# Reshaping a minibinder against a DUF3108 protein

The target was a DUF3108 domain-containing protein from Ignavibacteriota, or possibly one domain of it. Its site combined a largely hydrophobic helix with a neighboring strand-and-loop region bearing phenylalanines, leucines and lysines.

Target sequence: MKNKSLYLIIAALLFSAISINSSYEKKTAKISNSYFPINNGQILVYESSFGESSTKYIQDGELIISLSEGDDFKYKQSLMIKEDGVYSIKTYQYLKIFLFLKKEATVTYSKPLLRFPLPLLPGARWEWEGEEYSDGDVNKVKVTGKAFAKEFIMTKAGNIEAIKIETIIESGEDVKNRITEWYAEGLGLIKARIIIEGGGMMGLLRDVLGYGTIDFELAEIRTE

Starting binder, 64 residues: SSSSDDDNSPAVRAVKAEFKARVLALLADFRKAKENGDGITDDMIFDSLNDLADEYDEALAAVR

This is the structural model for those sequences.
């Protein structure tokens, strides 16, 4: 199997992972931050390119698990919250395309992937370089990120103030993912747009399969 | 140093349109094969789609 489309899916779906690599020094700092809050039974429900989806944040020792799922996808991300930033250490992804095609991958990294720095302030800029590993494949990854001014986003769940970040992920050869995310303090992710660029006819293939641009927008805050 | 005009030419648009049609036809054939129990795996389908994309990358280069 050619790995170009797999690389694009893995790089584009940096929302969730699973890991039990918990050999870390204990720190007394707060384990969750305001952008991935552990709120008793809270479920963020989105309208998305894959239909309705939901995300919840789960405490797992020193890690926060961001578990996102809908009918046709599952995305699980293991987050390490450190004083200087939010890091992803492992990503599990599952995608069903055209009602019958399934792709599943677990992604790990040469070092924890920096999602964004903390404190997250308008005008912040960051970079990360490393490698991603999946199914025996190794790809070089370069991430550049930028944070913007807070703004109000009108959603079906309400008018919510959020900070926008833009992340450019370059993975392998000729593929660039542009990821825009809006995070609300005390709530979590309220909107995202992922655009996968490059790759020649693979770009057109992604459009035909329906995952060249992926959108999420908060529609409901549910409590179990 | 190709320009955006090369990306919008009638020849380029025709190659892209043919590719889309071929992808949809291939997916329909694979769906029927899976329904008939023909032993087609998802990896085989993704390999075929990737091969088709490579074929059309060559076709696209030939008209630019």
């Amino acid at each position: 199997m050619k790995n170009k489309s797999l690389y694009l899916i893995i790089a584009a779906l940096l929302f969730s992972a699973i890991s039990i690599n918990s050999s870390y020094e204990k720190k007394t700092a707060k384990i969750s931050n305001s952008y991935f809050p552990i709120n008793n039974g809270q479920i963020l429900v989105y309208e998305s390119s894959f239909g309705e989806s939901s995300t919840k944040y789960i405490q797992d020792g020193e890690l926060i698990i961001s578990l996102s799922e809908g009918d046709d996808f599952k995305y699980k991300q293991s987050l390490m919250i450190k004083e200087d930033g939010v890091y992803s250490i492992k990503t599990y992804q599952y995608l069903k395309i055209f009602l019958f095609l399934k792709k599943e991958a677990t992604v790990t990294y040469s070092k924890p992937l920096l999602r964004f720095p903390l404190p997250l302030l308008p005008g912040a800029r960051w970079e990360w370089e490393g490698e991603e590993y999946s199914d025996g494949d190794v790809n070089k990854v370069k991430v550049t990120g930028k944070a913007f001014a807070k703004e109000f986003i009108m959603t079906k769940a309400g008018n919510i103030e959020a900070i926008k970040i833009e992340t450019i992920i370059e993975s392998g050869e000729d593929v660039k993912n542009r990821i825009t995310e809006w995070y609300a303090e005390g709530l979590g992710l309220i909107k995202a747009r992922i655009i996968i660029e490059g790759g020649g006819m693979m770009g057109l293939l992604r459009d035909v399969l329906g995952y060249g641009t992926i959108d999420f927008e908060l529609a409901e805050i549910r409590t179990e | 140093s190709s320009s955006s005009d090369d990306d919008n030419s009638p020849a380029v648009r025709a190659v892209k349109a043919e590719f889309k049609a071929r992808v949809l036809a291939l997916l329909a054939d694979f769906r029927k094969a899976k329904e008939n129990g023909d032993g087609i795996t998802d990896d085989m389908i993704f390999d075929s789609l990737n091969d088709l994309a490579d074929e059309y990358d060559e076709a696209l280069a030939a008209v630019r």

Every structure and effect on binding described here was a computational prediction, not an experimental measurement. The binder's second and third helices faced the site, reaching target M201, L204, L205 and V208 on the helix and I97 to K103 in the strands and loop. Each candidate was built from, and compared with, the best design so far, called the parent.

## D51->W

Replacing binder D51 with tryptophan, in helix 3, gave a candidate that scored far above the starting design and became the parent. The aspartate had only grazed target K2, and the tryptophan found no lasting partner. The binder shifted, however: its K16 moved from target L204 to D207, its V23 and L24 gained target L204 and L209 respectively, and its F19 left target M201 and L205. The benefit was probably indirect, arising from this repositioning.

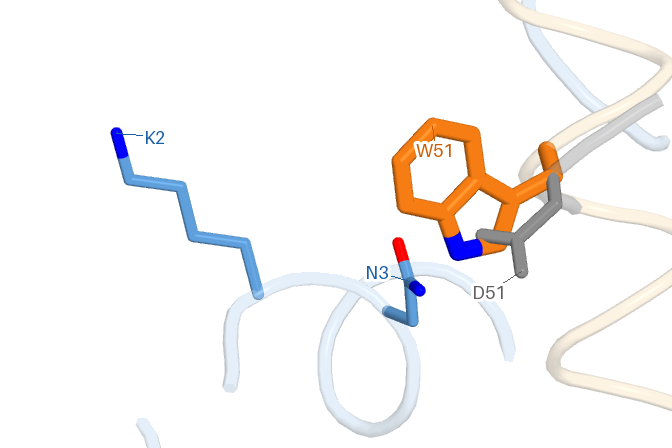
D51->W beside target K2 and N3, with the old side chain gray, the new one orange and target residues blue. In every panel, a dashed line is a polar contact in that particular model; the description keeps to bonds found in a majority of the models.

## K16->R

With K16->R in helix 2, the candidate scored about level with the parent, which was retained. Arginine lay against target D207, as lysine had, and added a salt bridge. Charge pairs at a protein's surface compete with water and often contribute little.

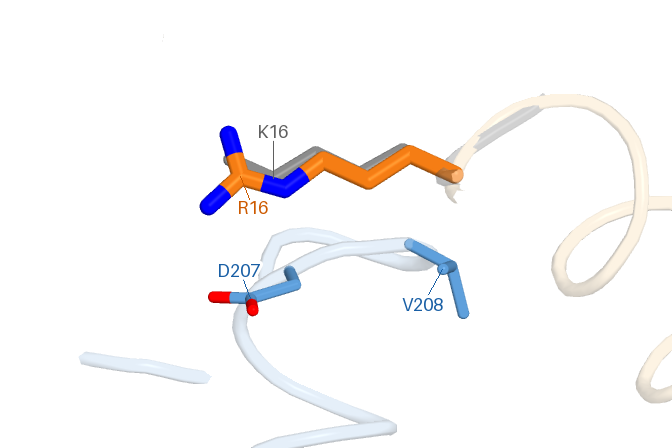
K16->R near target D207 and V208.

## N50->D

The helix 3 replacement N50->D made no appreciable difference and was not kept. Asparagine had brushed target N3 and M201, while aspartate also skimmed target K4 and S5. Neither engaged firmly, which may explain why the new charge mattered so little.

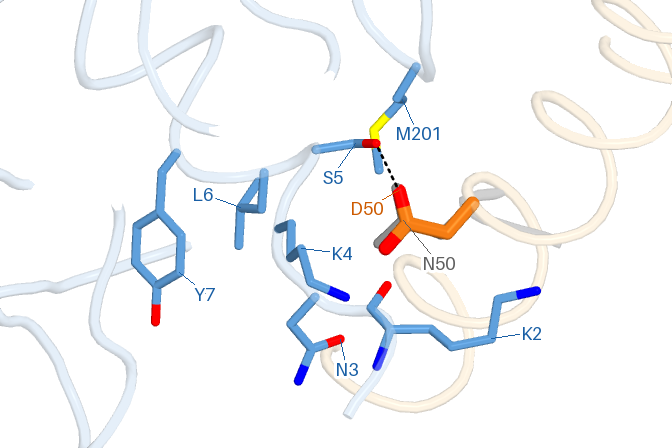
N50->D with target K2 through Y7 and M201.

## A53->D

A53->D, also in helix 3, scored far below the parent. Alanine had nestled against target G200, M201 and L204. Aspartate kept only M201, hydrogen-bonding to its backbone, and binder D57 lost its bond to the backbone of target G200. A larger, charged group was probably costly in this snug, mostly nonpolar spot.

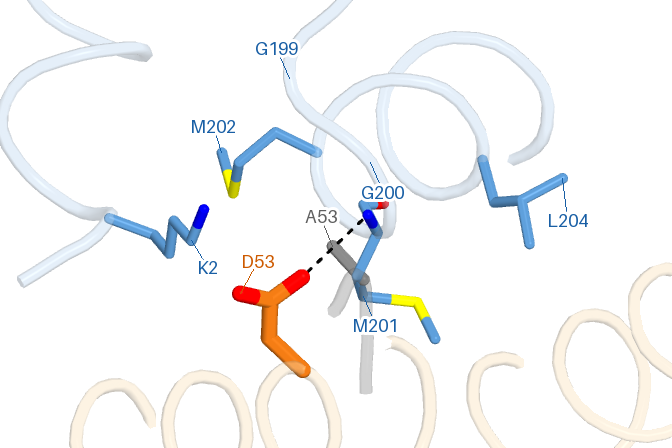
A53->D among target G199 through M202 and L204.

## V23->M

In helix 2, V23->M put the candidate below the parent. Valine had touched target L204, V208 and L209, and methionine traded V208 for L205. Binder L24 also lost target L209, while binder F46 and A53 lost target M201. Although still hydrophobic, the longer side chain apparently disturbed packing elsewhere.

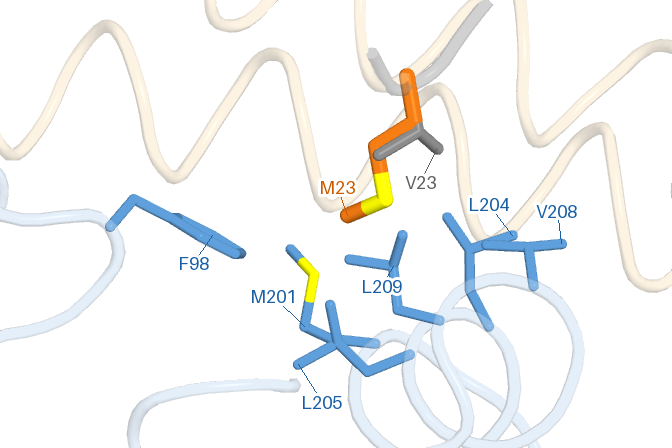
V23->M with target L204, L205, V208 and L209.

## R31->N, L52->M and Y56->D

Together, R31->N in helix 2 and L52->M and Y56->D in helix 3 scored far below the parent. Binder N31 still met target F100, but M52 lost the leucine's contact with target L204. Binder Y56 had rested on target L204 and D207, hydrogen-bonding to the latter, whereas aspartate reached only M201. The binder also shifted, restoring several starting contacts. It may have lost the favorable placement acquired with W51, though no single replacement could be blamed.

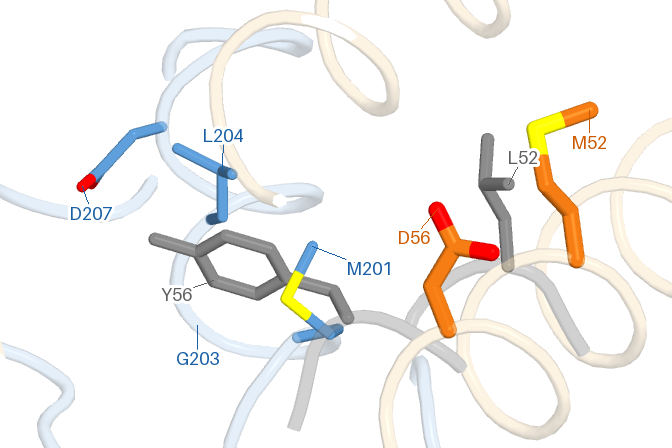
Y56->D and L52->M near target M201, G203, L204 and D207.

## D42->K

The charge reversal D42->K, in helix 3, scored below the parent. Aspartate had leaned on target L101 and hydrogen-bonded to the K102 backbone. Lysine held neither, and binder I45 lost L101 too. A lysine side chain cannot accept a hydrogen bond as aspartate can, and the target's nearby lysines may have repelled it.

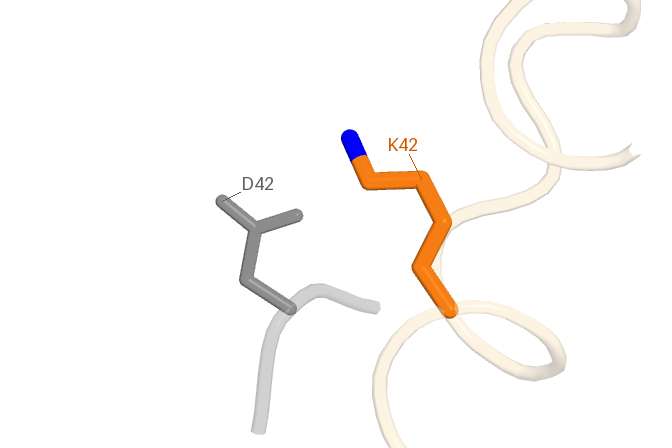
D42->K with the old binder overlaid on the new pose and no target residue near enough to draw.

## K16->E, R31->P and D57->M

The candidate carrying K16->E, R31->P and D57->M fell far below the parent. In helix 2, E16 brought negative charge close to target D207, and P31 kept contact with target F100, although proline tends to disrupt helices. In helix 3, M57 removed a like-charge pairing with target D174 but gave up the hydrogen bond to target G200. Any of these replacements could have contributed.

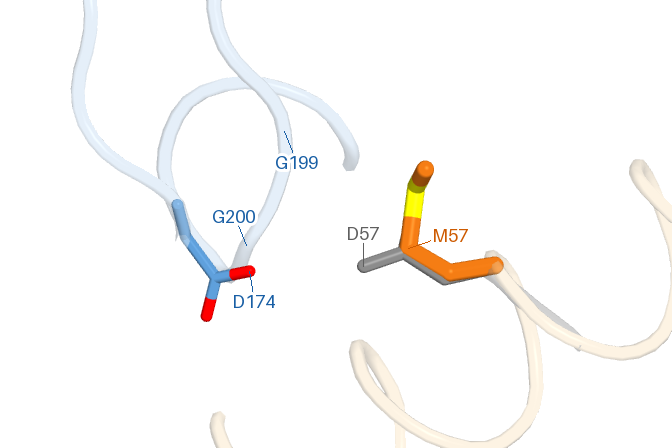
D57->M beside target D174, G199 and G200.

## S48->F, N50->R and D57->K

Combining S48->F, N50->R and D57->K in helix 3 left the candidate below the parent. Binder position 48 had no stable target contact before or after, while R50 reached target L6. Binder K57 might have paired with target D174, but found no steady partner and lost the G200 backbone bond. Packing of binder V23 on target V208, and of binder A53 on target M201, also disappeared. These losses plausibly outweighed the gains.

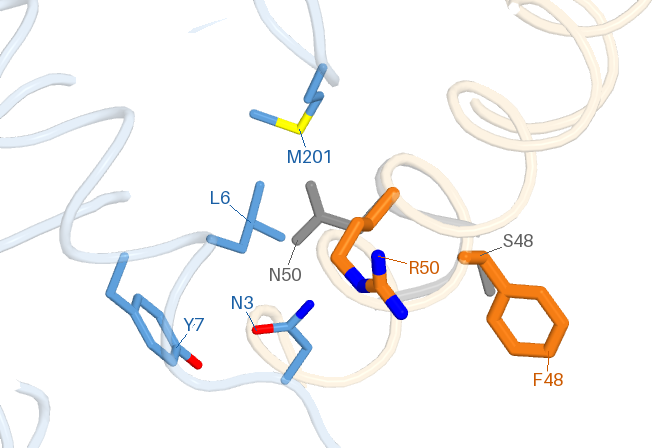
N50->R and S48->F with target N3, L6, Y7 and M201.

## F19->V, Y56->H and L60->H

F19->V, Y56->H and L60->H jointly scored far below the parent. Binder F19 and L60 had made only glancing contact with the target helix, whereas Y56 had engaged target L204 and D207. The candidate could not be placed reliably on the target, so its contacts offered no explanation. Losing the tyrosine was one possible cause.

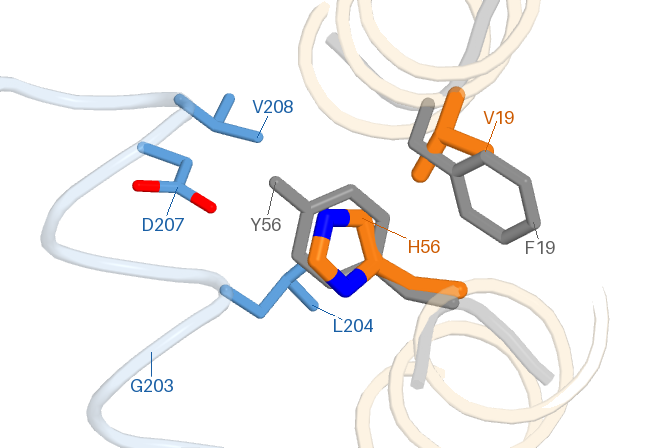
Y56->H and F19->V with target G203, L204, D207 and V208.

## A53->Q

With A53->Q, the candidate landed far below the parent. Glutamine retained alanine's contacts with target G200, M201 and L204 and added a hydrogen bond to the L204 backbone. Yet binder L52 lost L204, and binder D57 lost its bond to G200. Since neutral glutamine and charged aspartate both fared badly here, size was the likely shared problem.

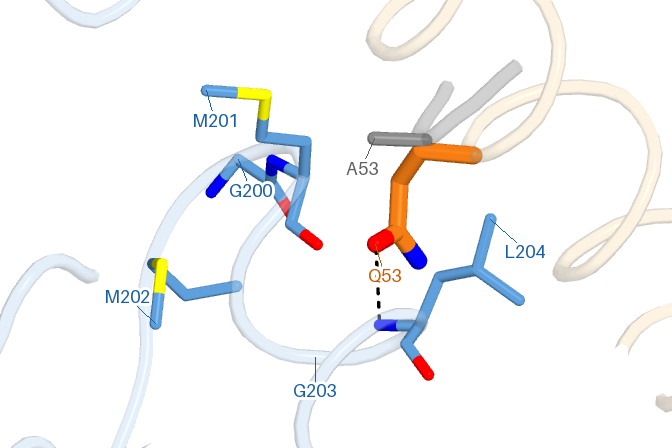
A53->Q against target G200 through L204.

## L49->I

L49->I, in helix 3, scored far below the parent. Leucine had sat against target M201, but with isoleucine no dependable arrangement of the complex emerged, leaving the cause uncertain. Isoleucine branches closer to the backbone, which may have suited neither the helix nor the available space.

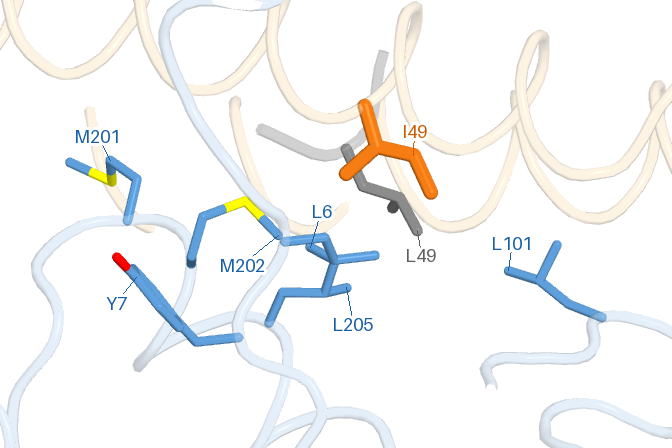
L49->I near target L101, M201, M202 and L205.

## K16->R, K20->R and F30->S

The helix 2 replacements K16->R, K20->R and F30->S scored above the parent and were carried forward alongside W51. Binder R16 formed a salt bridge with target D207. R20 preserved the lysine's packing against target V208 and added a hydrogen bond to its backbone. S30 touched target F100, whereas binder F30 had made no consistent contact. Because K16->R alone had been neutral, the gain presumably required at least one of the other replacements.

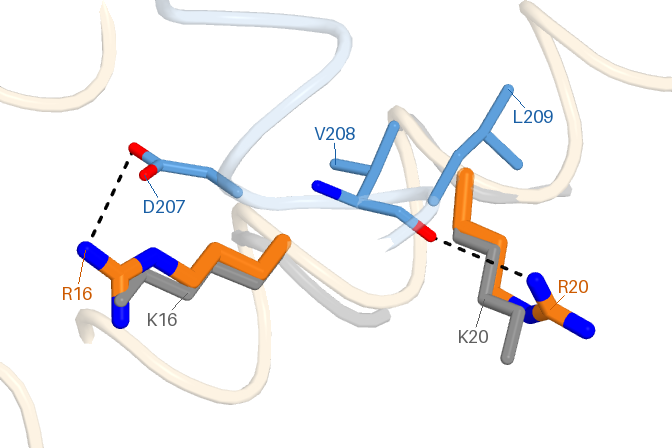
K16->R and K20->R beside target D207, V208 and L209.

## L27->I

L27->I, in helix 2, scored roughly even with the new parent and was set aside. Both side chains rested against target F98, suggesting that this position tolerated altered branching better than binder position 49 had.

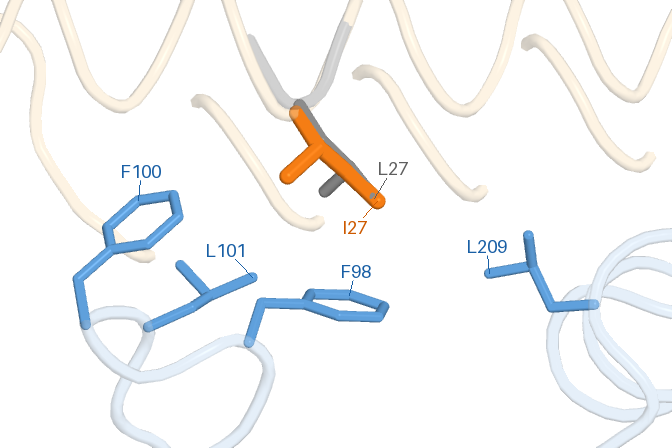
L27->I with target F98, F100, L101 and L209.

## L27->W, N50->Q and D57->T

A candidate with L27->W, N50->Q and D57->T came in below the parent. Binder W27 kept target F98 and also reached S5 and L209, while binder Q50 settled against target M201. T57, however, lost the bond to the target G200 backbone. Binder F46 also parted from target K102, and binder L52 from target L204. The added packing apparently did not compensate, though the individual effects remained unresolved.

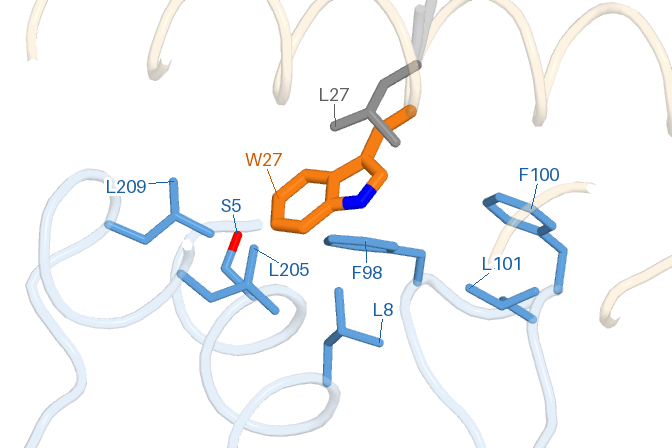
L27->W among target S5, F98, F100 and L209.

## What the target wants from a binder

The best design carried K16->R, K20->R, F30->S and D51->W. It scored far above the start, and its interface was predicted with confidence.

Final sequence: SSSSDDDNSPAVRAVRAEFRARVLALLADSRKAKENGDGITDDMIFDSLNWLADEYDEALAAVR

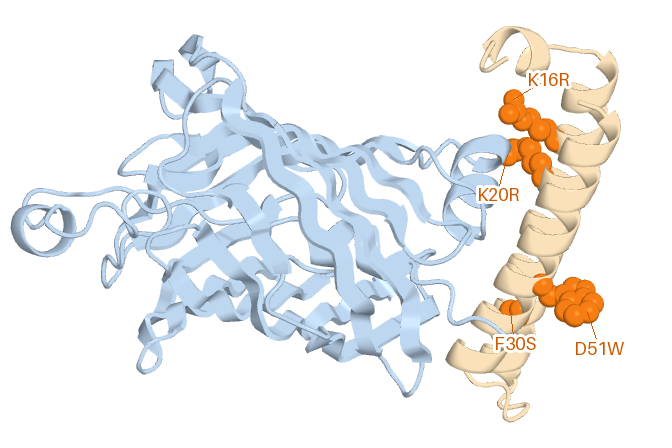
The whole final complex, with the target pale blue, the binder pale orange and side chains differing from the start as orange spheres.

Along helix 2, the predictions favored moderately sized hydrophobic residues: V23 and L24 against the target helix, and leucine or isoleucine at 27 against target F98. Arginines at 16 and 20, facing target D207 and V208, were favored as a set with S30, which joined binder R31 and K34 around target F100.

Along helix 3, they favored aspartate at 42 for the target K102 backbone, leucine at 49 against target M201, and a small alanine at 53. Tryptophan at 51 gave the largest predicted gain despite lacking a steady contact. Binder D43 paired with target K103, I45 met target L101, and F46 bridged the target's strands and helix, but none of these was varied. Binder Y56 and D57, hydrogen-bonded to target D207 and G200, appeared worth preserving, although they were replaced only in combinations.

The predictions disfavored larger polar residues at 53, methionine at 23, isoleucine at 49 and lysine at 42. A new hydrogen bond or extra packing did not rescue candidates that disturbed the surrounding fit at the target helix.